Designing a minibinder against a SpoIIAA-like protein from Pontibacter

Target sequence: MPATVLSDRQYHTALQEQHFSLRYYADDKLVCSEWRGVVPCDTLRQYSLYVCQFILDNNVELVLADYSRMIVPCLEDQVWVANRTEKLLRHSNVSRIASVLAPELFQPLGGRSSTDITIQLRLPFDLRDFTQKNDALNWLLAA

Starting binder sequence: MRYGFEFTEDEDGDIVLEFVYSDDPEDRYEAVKDAYEDVEDLLEDIQDRLDDGDDDDDDDDEDRLRRRAWIFLWILRSLKFVLVALR

Modelled complex:
């Protein structure tokens, strides 16, 4: 089930690197990032800031982040990214963020899913996790 | 000697991670698991506060709670990501 949801949509590639790529679908106000392999910790920071600034500069509203082929980055840098992402994106028009994760990350650890927590807390945007890219895109593009 | 993760907030509103490193993989796994459970409890406390609705019309406090919940929700996923990788 390749990403046929986007096959007819216009895009341009904002960045294409070995471990990271970013596509911008201007008509849809959507960015799709893909992360691959072992991303060095400082490179994770650099690409994450690039995406946040791109979102602000282009008034992006919908975000897909495909982490399904990425090896876990170091926790310190992930915390750093969380802080910067919130500070930058609080000034954005982003309304939906979809993460595509490897199925192993959906193993139960207790508690509730991140989707349920986002809804209950009524955050200014909706954040949802998916195992399939097309499911994420269908959710992001729903009217 | 203590080992584990602690989250504090600095004066700029950044969540700061503090940890004592351990070379023992089992100790590292347990520290990440404890941090995950602590963040899960914190998010539940934020939810309970927001659900109670007994605050004196303090919308700024609710906005702050929601922004901090956003950051901790991201951290929760990051901890889960690390925890599965340590298994």
């Amino acid at each position: 089930m390749p990403a046929t949801v986007l096959s007819d949509r216009q895009y341009h590639t904002a960045l294409q690197e070995q471990h990271f790529s970013l596509r911008y679908y201007a008509d849809d106000k959507l960015v799709c990032s893909e992360w691959r392999g072992v991303v060095p910790c400082d490179t994770l920071r650099q690409y994450s800031l690039y995406v946040c600034q791109f979102i602000l500069d282009n008034n992006v509203e919908l975000v897909l982040a495909d982490y399904s082929r990425m090896i876990v980055p170091c926790l310190e840098d992930q915390v750093w990214v969380a802080n910067r992402t919130e500070k930058l994106l609080r000034h954005s028009n982003v309304s939906r963020i979809a993460s595509v994760l490897a199925p192993e990350l959906f193993q139960p650890l207790g508690g509730r899913s991140s989707t349920d927590i986002t809804i209950q807390l009524r955050l200014p945007f909706d954040l949802r996790d998916f195992t399939q890219k097309n499911d994420a895109l269908n959710w992001l593009l729903a009217a | 000697m203590r080992y584990g993760f602690e989250f504090t907030e600095d004066e700029d509103g950044d969540i700061v991670l503090e940890f004592v490193y351990s070379d023992d993989p089992e100790d590292r796994y347990e520290a990440v698991k404890d941090a995950y459970e602590d963040v899960e409890d914190l998010l539940e406390d934020i939810q309970d506060r927001l659900d109670d609705g007994d605050d004196d019309d303090d919308d700024d406090d609710e906005d702050r709670l929601r922004r901090r919940a956003w950051i901790f929700l991201w951290i929760l996923r990051s901890l889960k990501f690390v925890l599965v990788a340590l298994r």

Every structure and every shift in binding described here is a computer prediction, and none has been measured.

1. What does Ile15Gln do in the binder's second strand? It is expected to leave binding about the same, so the starting design remains the parent. Binder residue 15 loses its backbone hydrogen bond to target Asn83, and neighbouring Asp14 trades a salt bridge with target Arg84 for one with Arg90. Binder Asp10 and Asp12 pair with target Lys87, which may offset the losses.

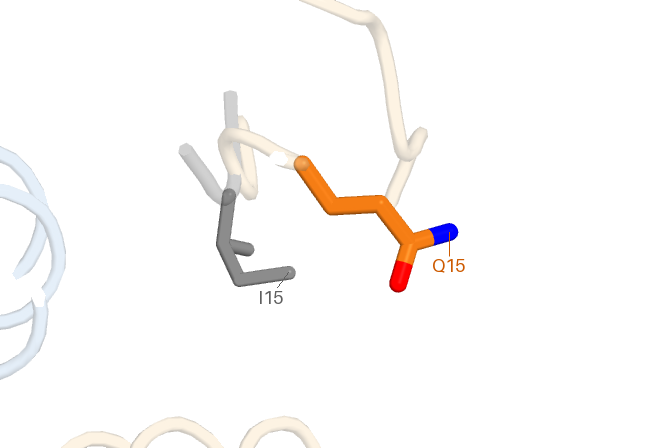
Ile15Gln is shown with the old binder overlaid on the new pose and no target residue near enough to draw; close-ups use gray for the old side chain, orange for the new and blue for the target. The close-ups each come from a single predicted structure, whose polar contacts are dashed; the text goes by what most predictions agree on, which may be fewer bonds.

2. How does the binder fare with Asp14Thr + Ile15Gln + Glu40Ser + Arg77Leu? The set is expected to hurt badly and is dropped. In the binder's second helix, Arg77 hydrogen-bonds to target Ser99 and pairs with Asp129; leucine can do neither. Binder Thr14 likewise lacks the charge for Asp14's salt bridges to target Arg84 and Lys87. Since Ile15Gln alone is tolerated and position 40 is peripheral, these lost polar contacts are plausible causes, though neither is isolated.

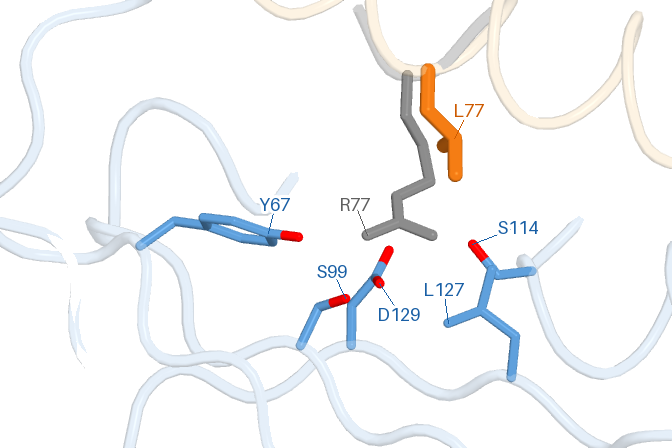
Arg77Leu is shown with target Tyr67, Ser99, Ser114, Leu127 and Asp129.

3. What follows from Asp12His + Ile15Leu + Gln47Arg + Leu79Phe? A large loss of binding is predicted, and the parent stays. Binder Arg47, in the first helix, still meets target Gln120 and Leu121, and binder Phe79 still meets target Leu75. However, binder position 15 loses its bond to target Asn83, and binder Ile46 and Leu73 leave target Leu121 and Leu127. The bulkier side chains may disturb the fit, but the blame cannot be divided.

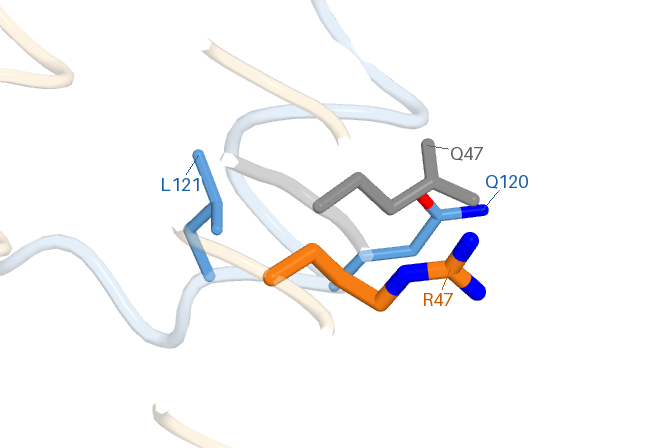
Gln47Arg is shown beside target Gln120 and Leu121.

4. What happens with Lys80Phe in the binder's second helix? This change is expected to hurt severely and is discarded. The parent's lysine lies against target Leu109 and hydrogen-bonds to the backbone of Leu105, whereas the variant cannot be placed reliably on the target. Phenylalanine offers a nonpolar surface but no side-chain donor, suggesting that the lysine's amino group matters here.

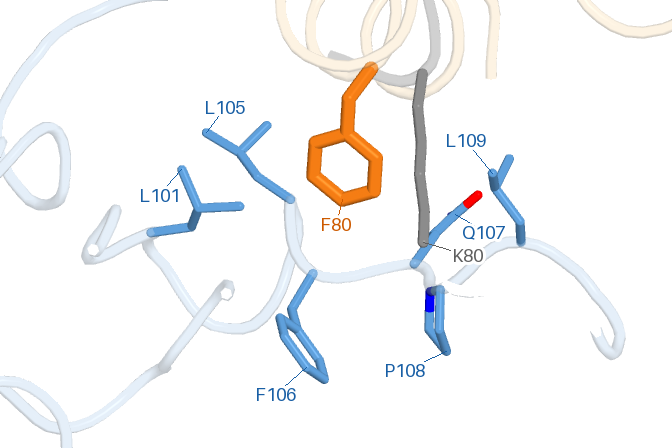
Lys80Phe is shown with target Leu101 and the stretch from Leu105 to Leu109.

5. What is the effect of Glu40Asp in the binder's first helix? It is expected to make little difference, and the parent is retained. Glutamate only grazes the target's Gly110 to Arg112 loop, while aspartate forms a salt bridge and a backbone hydrogen bond with Arg112. Binder Arg77 and Lys80 add hydrogen bonds to target Ser114 and Gln107, but binder Trp74 leaves target Ala82. Extra polar contacts need not bring a net gain, perhaps because they replace bonds to water.

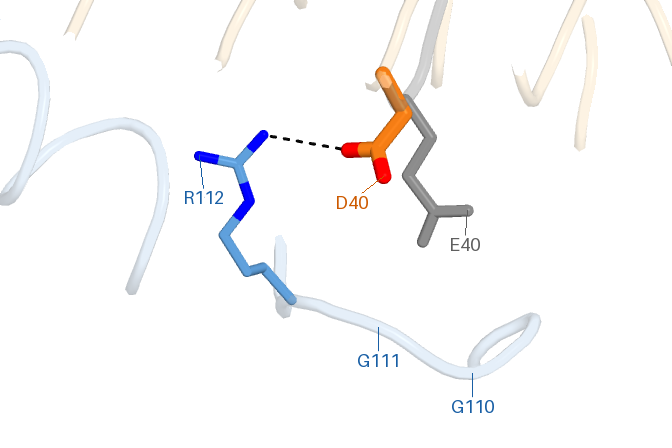
Glu40Asp is shown beside target Gly110, Gly111 and Arg112.

6. How does Asp12Gln + Ile15Gln + Gln47Tyr + Ile71Val compare with the parent? The combination is expected to hurt greatly and is set aside. In the parent, binder Gln47 rests against target Gln120 and Leu121, and binder Ile71 against target Ala82 and Glu86. The variant has no trustworthy bound arrangement, so its contacts cannot reveal which change is responsible.

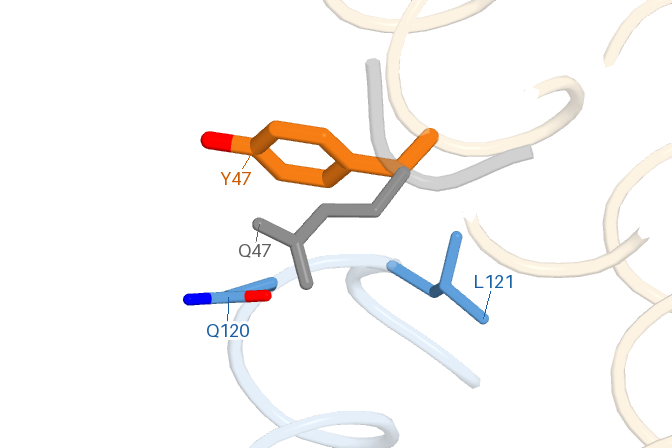
Gln47Tyr is shown with target Gln120 and Leu121.

7. What does Arg66Trp do in the binder's second helix? It is expected to hurt, so arginine stays. The change removes a positive charge near target Arg122 and spreads a ring across target Arg90, Leu123, Pro124 and Phe125. Meanwhile, binder Ile46, Gln47 and Ile71 lose touch with target Leu121, Gln120 and Ala82, respectively. The new local contacts may come at the cost of how both helices sit.

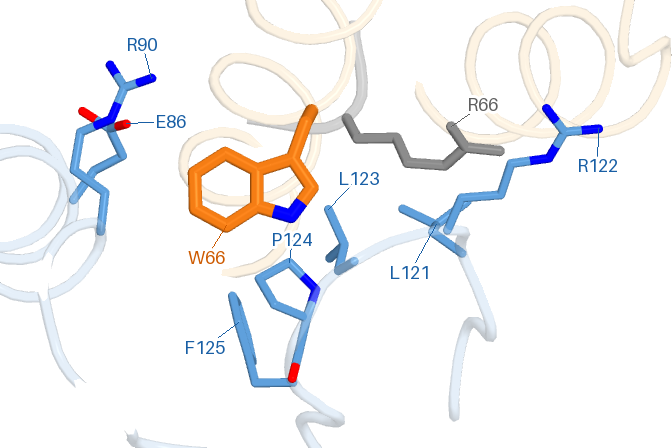
Arg66Trp is shown with target Glu86, Arg90 and Leu121 through Phe125.

8. And what of Arg66Asp at the same position? This too is expected to hurt and is not kept. Aspartate touches target Arg122 but forms no salt bridge despite the opposite charge. As with tryptophan, binder Ile46 and Ile71 part from target Leu121 and Ala82. That such different replacements share these losses suggests that arginine supports the overall fit, outweighing any repulsion.

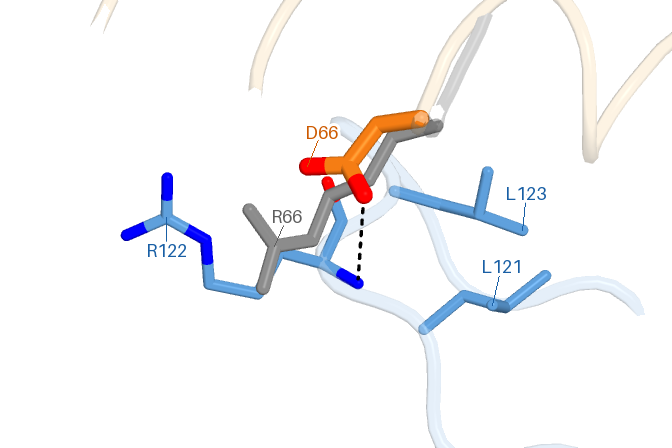
Arg66Asp is shown beside target Leu121, Arg122 and Leu123.

9. What comes of Tyr36Leu + Ile71Arg + Leu79Ser + Lys80Leu? Predicted binding falls steeply, leaving the parent in place. Binder Arg71 pairs with target Glu86 but also sits near positively charged Arg90. Binder Leu36 no longer reaches target Leu109, and binder Ser79 only brushes target Leu75. Binder Leu80 touches target Pro108 and Leu109 but loses the hydrogen bond to Leu105, consistent with trial 4. Any of these could contribute.

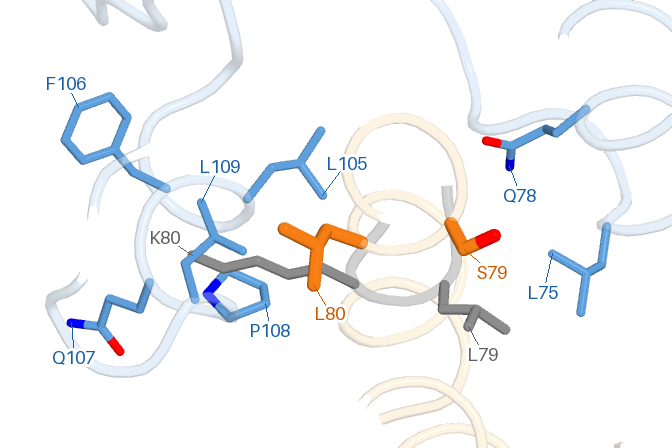
Lys80Leu and Leu79Ser are shown with target Leu75, Gln78 and Leu105 through Leu109.

10. Where does Ile15Arg + Tyr36Val + Leu50Ala + Ile75Met leave the binder? These changes are expected to hurt heavily, and none is kept. No dependable complex emerges. In the parent, binder Ile15, Tyr36 and Ile75 contact target Asn83, Leu109 and Val79, respectively, while binder Leu50 skims target Leu121. Smaller side chains at 36 and 50 might weaken the interface or the binder's own fold, but that is conjecture.

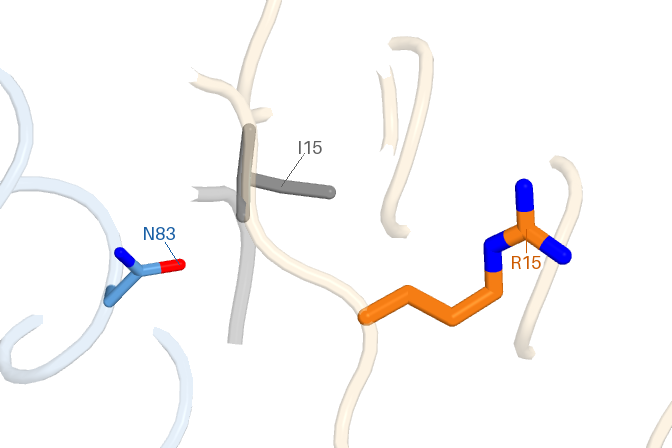
Ile15Arg is shown beside target Asn83, with the variant overlaid on the earlier design's pose.

11. How does Ser78Tyr, in the binder's second helix, affect binding? The change is expected to hurt and is rejected. Serine hydrogen-bonds to target Gln78; tyrosine keeps the contact but loses the bond. Binder Tyr36 and Ile46 also separate from target Leu109 and Leu121. Both side chains carry a hydroxyl, so this site probably needs that group held close to the helix.

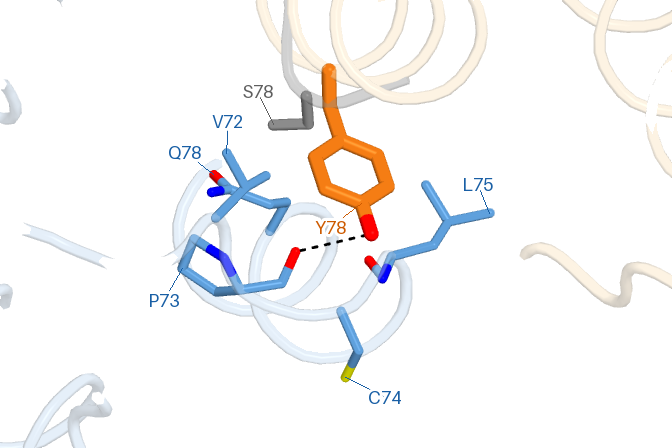
Ser78Tyr is shown with target Val72 through Leu75 and Gln78.

12. What does Ile71Val do on its own? It is expected to help, and this design becomes the parent. Valine, one carbon smaller, keeps the contacts with target Ala82 and Glu86 and adds Asn83, perhaps letting the binder's second helix settle closer. Binder Arg77 gains a hydrogen bond to target Ser114, and binder Lys80 one to the backbone of target Gln107, although both also appear in trial 5 without benefit. Trial 6 includes this same change, showing how companions can mask a useful one.

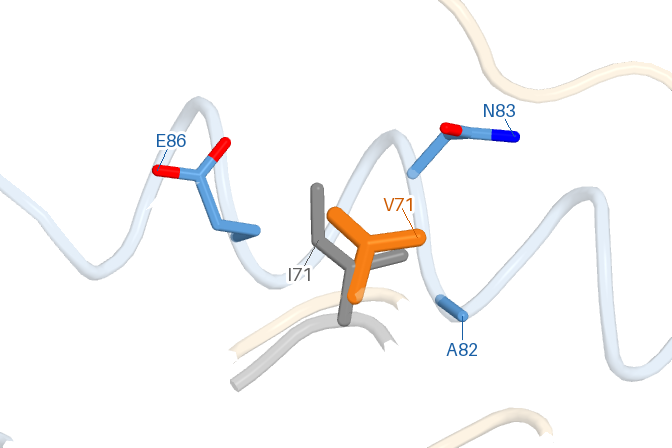
Ile71Val is shown with target Ala82, Asn83 and Glu86.

13. What results from adding Glu18Asp + Phe19Met + Val20Pro + Phe81Trp? Together they are expected to help, and all four pass into the new parent. In the binder's second helix, Trp81 keeps phenylalanine's contacts with target Val72 and Leu105, gives up Leu101, and reaches Tyr67, Met70 and Pro73. Binder Met19, in a loop, meets target Leu75 as binder Phe5 leaves it. Binder positions 18 and 20 make no lasting target contact. Broader nonpolar coverage is a reasonable explanation, but no single change can be credited.

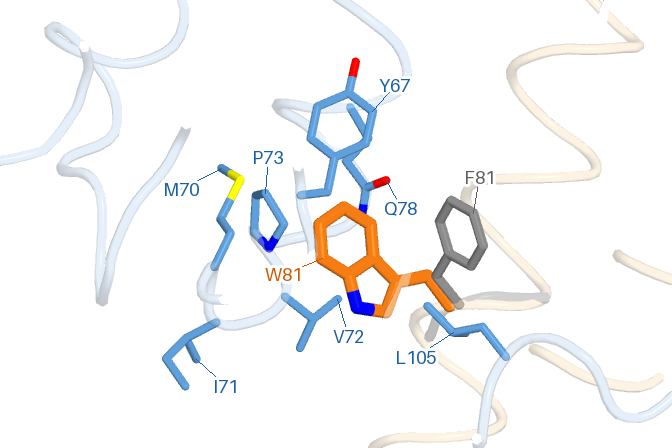
Phe81Trp is shown with target Tyr67, Met70 through Pro73, Gln78 and Leu105.

14. What is the outcome of Leu17Ile + Arg67Leu + Ile75Met + Arg77Phe? The group is expected to hurt, so the parent stands. Binder Phe77 finds target Leu101 but forfeits arginine's hydrogen bonds to Ser99 and Ser114 and its salt bridge to Asp129. Binder Ile17 shifts from target Leu75 to Val79, which binder Met75 now hardly reaches. Binder Leu67 removes a charge near target Arg90. As in trial 2, losing Arg77 is a likely but unproven cause.

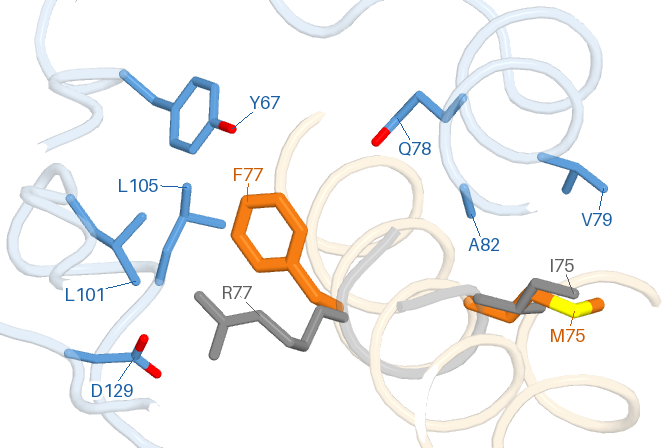
Arg77Phe and Ile75Met are shown with target Tyr67, Gln78, Val79, Ala82, Leu101, Leu105 and Asp129.

15. How does the parent respond to Asp14Glu + Ile15Leu + Leu43Glu + Gln47Arg? The changes are expected to hurt sharply and are dropped. Binder positions 14 and 15 keep their polar contacts. In the parent, binder Gln47 hydrogen-bonds to the backbone of target Gln120 and Leu121; arginine bonds only to Gln120 and brings positive charge near target Arg112. Binder Glu43 puts a charge against nonpolar target Ile117, and binder Val71 leaves target Ala82 and Asn83. The first-helix changes look the likelier culprits, though they are not tested separately.

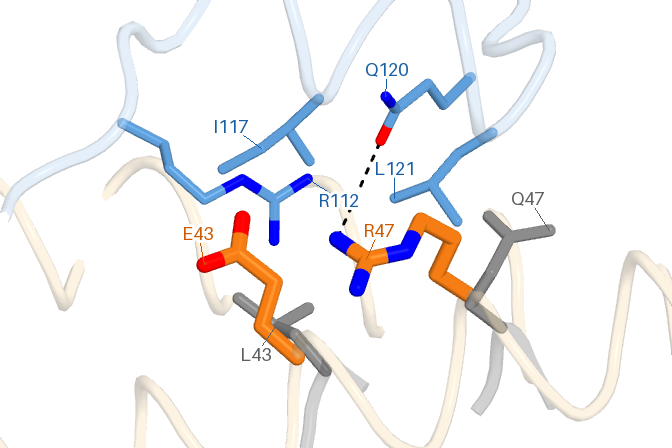
Gln47Arg and Leu43Glu are shown with target Arg112, Ile117, Gln120 and Leu121.

16. What happens with Ile15Gln + Gln47Asn + Ala69Trp + Lys80Ala? A major drop in affinity is predicted, and the parent is unchanged. Binder Trp69 gains contact with target Leu121 and Leu123, but the shorter Asn47 loses glutamine's bonds to the target backbone. Binder Ala80 still touches target Leu109 yet cannot bond to Leu105 or Gln107. Added nonpolar contact apparently fails to compensate, although the tryptophan could itself be part of the problem.

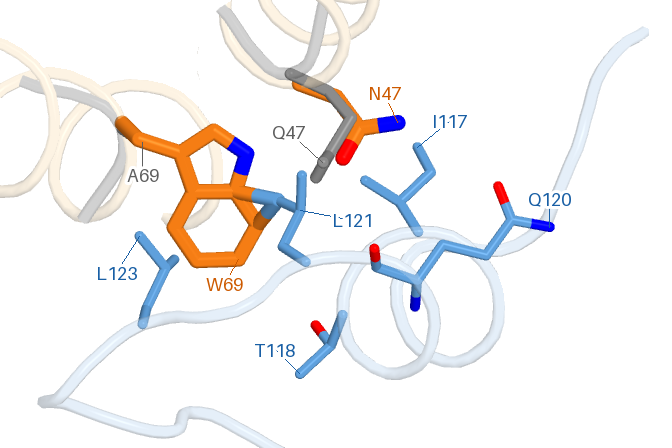
Gln47Asn and Ala69Trp are shown with target Ile117, Thr118, Gln120, Leu121 and Leu123, with the old binder overlaid on the new pose.

17. What does Trp70Phe do in the binder's second helix? It is expected neither to help nor to hurt appreciably, and tryptophan is retained. Both rings contact target Glu86 and Phe125, while phenylalanine exchanges Leu89, Arg90 and Pro124 for Thr85 and Leu127. Binder Trp74 gains target Val81 and Thr85, and binder Arg66 loses a hydrogen bond to the backbone of target Leu121. The patch seems able to accommodate either aromatic ring.

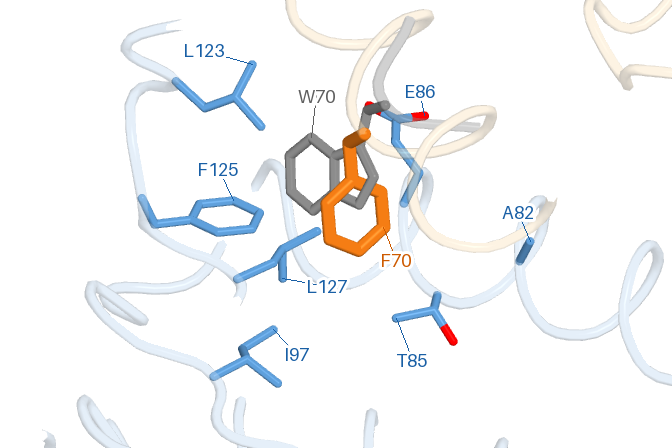
Trp70Phe is shown with target Ala82, Thr85, Glu86, Ile97, Leu123, Phe125 and Leu127.

18. How does Leu43Arg + Leu50Glu + Arg67Gln + Leu79Phe fare? It is expected to hurt considerably and is not adopted. The variant finds no credible placement on the target. In the parent, binder Leu43 and Leu50 lie at the fringe of target Leu121, binder Arg67 meets target Glu86 and Arg90, and binder Leu79 meets target Leu75. Charging two helix leucines may disrupt the binder's packing, but the contacts cannot settle the cause.

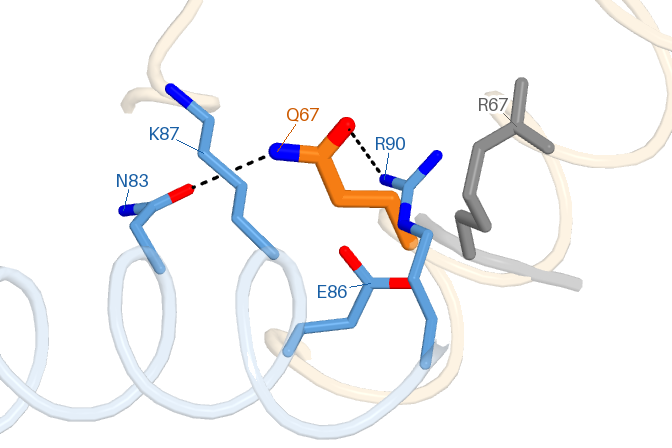
Arg67Gln is shown with target Asn83, Glu86, Lys87 and Arg90.

The best design overall comes from trial 13 and carries Glu18Asp + Phe19Met + Val20Pro + Ile71Val + Phe81Trp. It is predicted to bind far better than the starting design, with a confidently modelled interface.

Final binder sequence: MRYGFEFTEDEDGDIVLDMPYSDDPEDRYEAVKDAYEDVEDLLEDIQDRLDDGDDDDDDDDEDRLRRRAWVFLWILRSLKWVLVALR

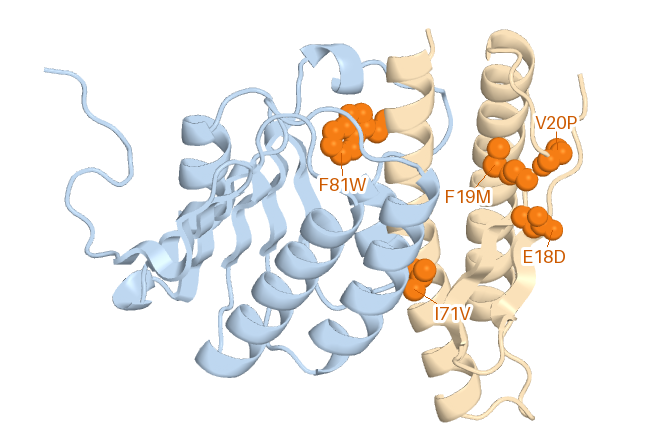
The whole final complex shows the target in pale blue and the binder in pale orange, with side chains that differ from the start as orange spheres.

For this target, the predictions favor an interface carried by the binder's second helix, mixing nonpolar contacts with well-placed polar groups. Single changes support lysine at binder position 80, bonding to the target backbone at Leu105 and Gln107; small, polar serine at 78, facing target Gln78; valine at 71, against target Ala82; and arginine at 66, near target Leu121. Either tryptophan or phenylalanine suits binder position 70, beside target Phe125.

Evidence from combined changes is less certain. It favors binder Arg77 pairing with target Asp129, binder Gln47 bonding to the target backbone at Gln120 and Leu121, and binder Trp81 covering the patch around target Val72. The final model also surrounds target Leu75 with nonpolar binder residues 17, 19, 79 and 82, and pairs binder Asp14 with target Arg84 and Lys87.

The predictions argue against nonpolar replacements for binder Lys80 and a bulky ring at 78, and more tentatively against losing Arg77 or putting charges at 43 and 50. They also discourage replacing binder Arg66 merely because a target arginine lies nearby: a new local contact can cost more elsewhere than it brings.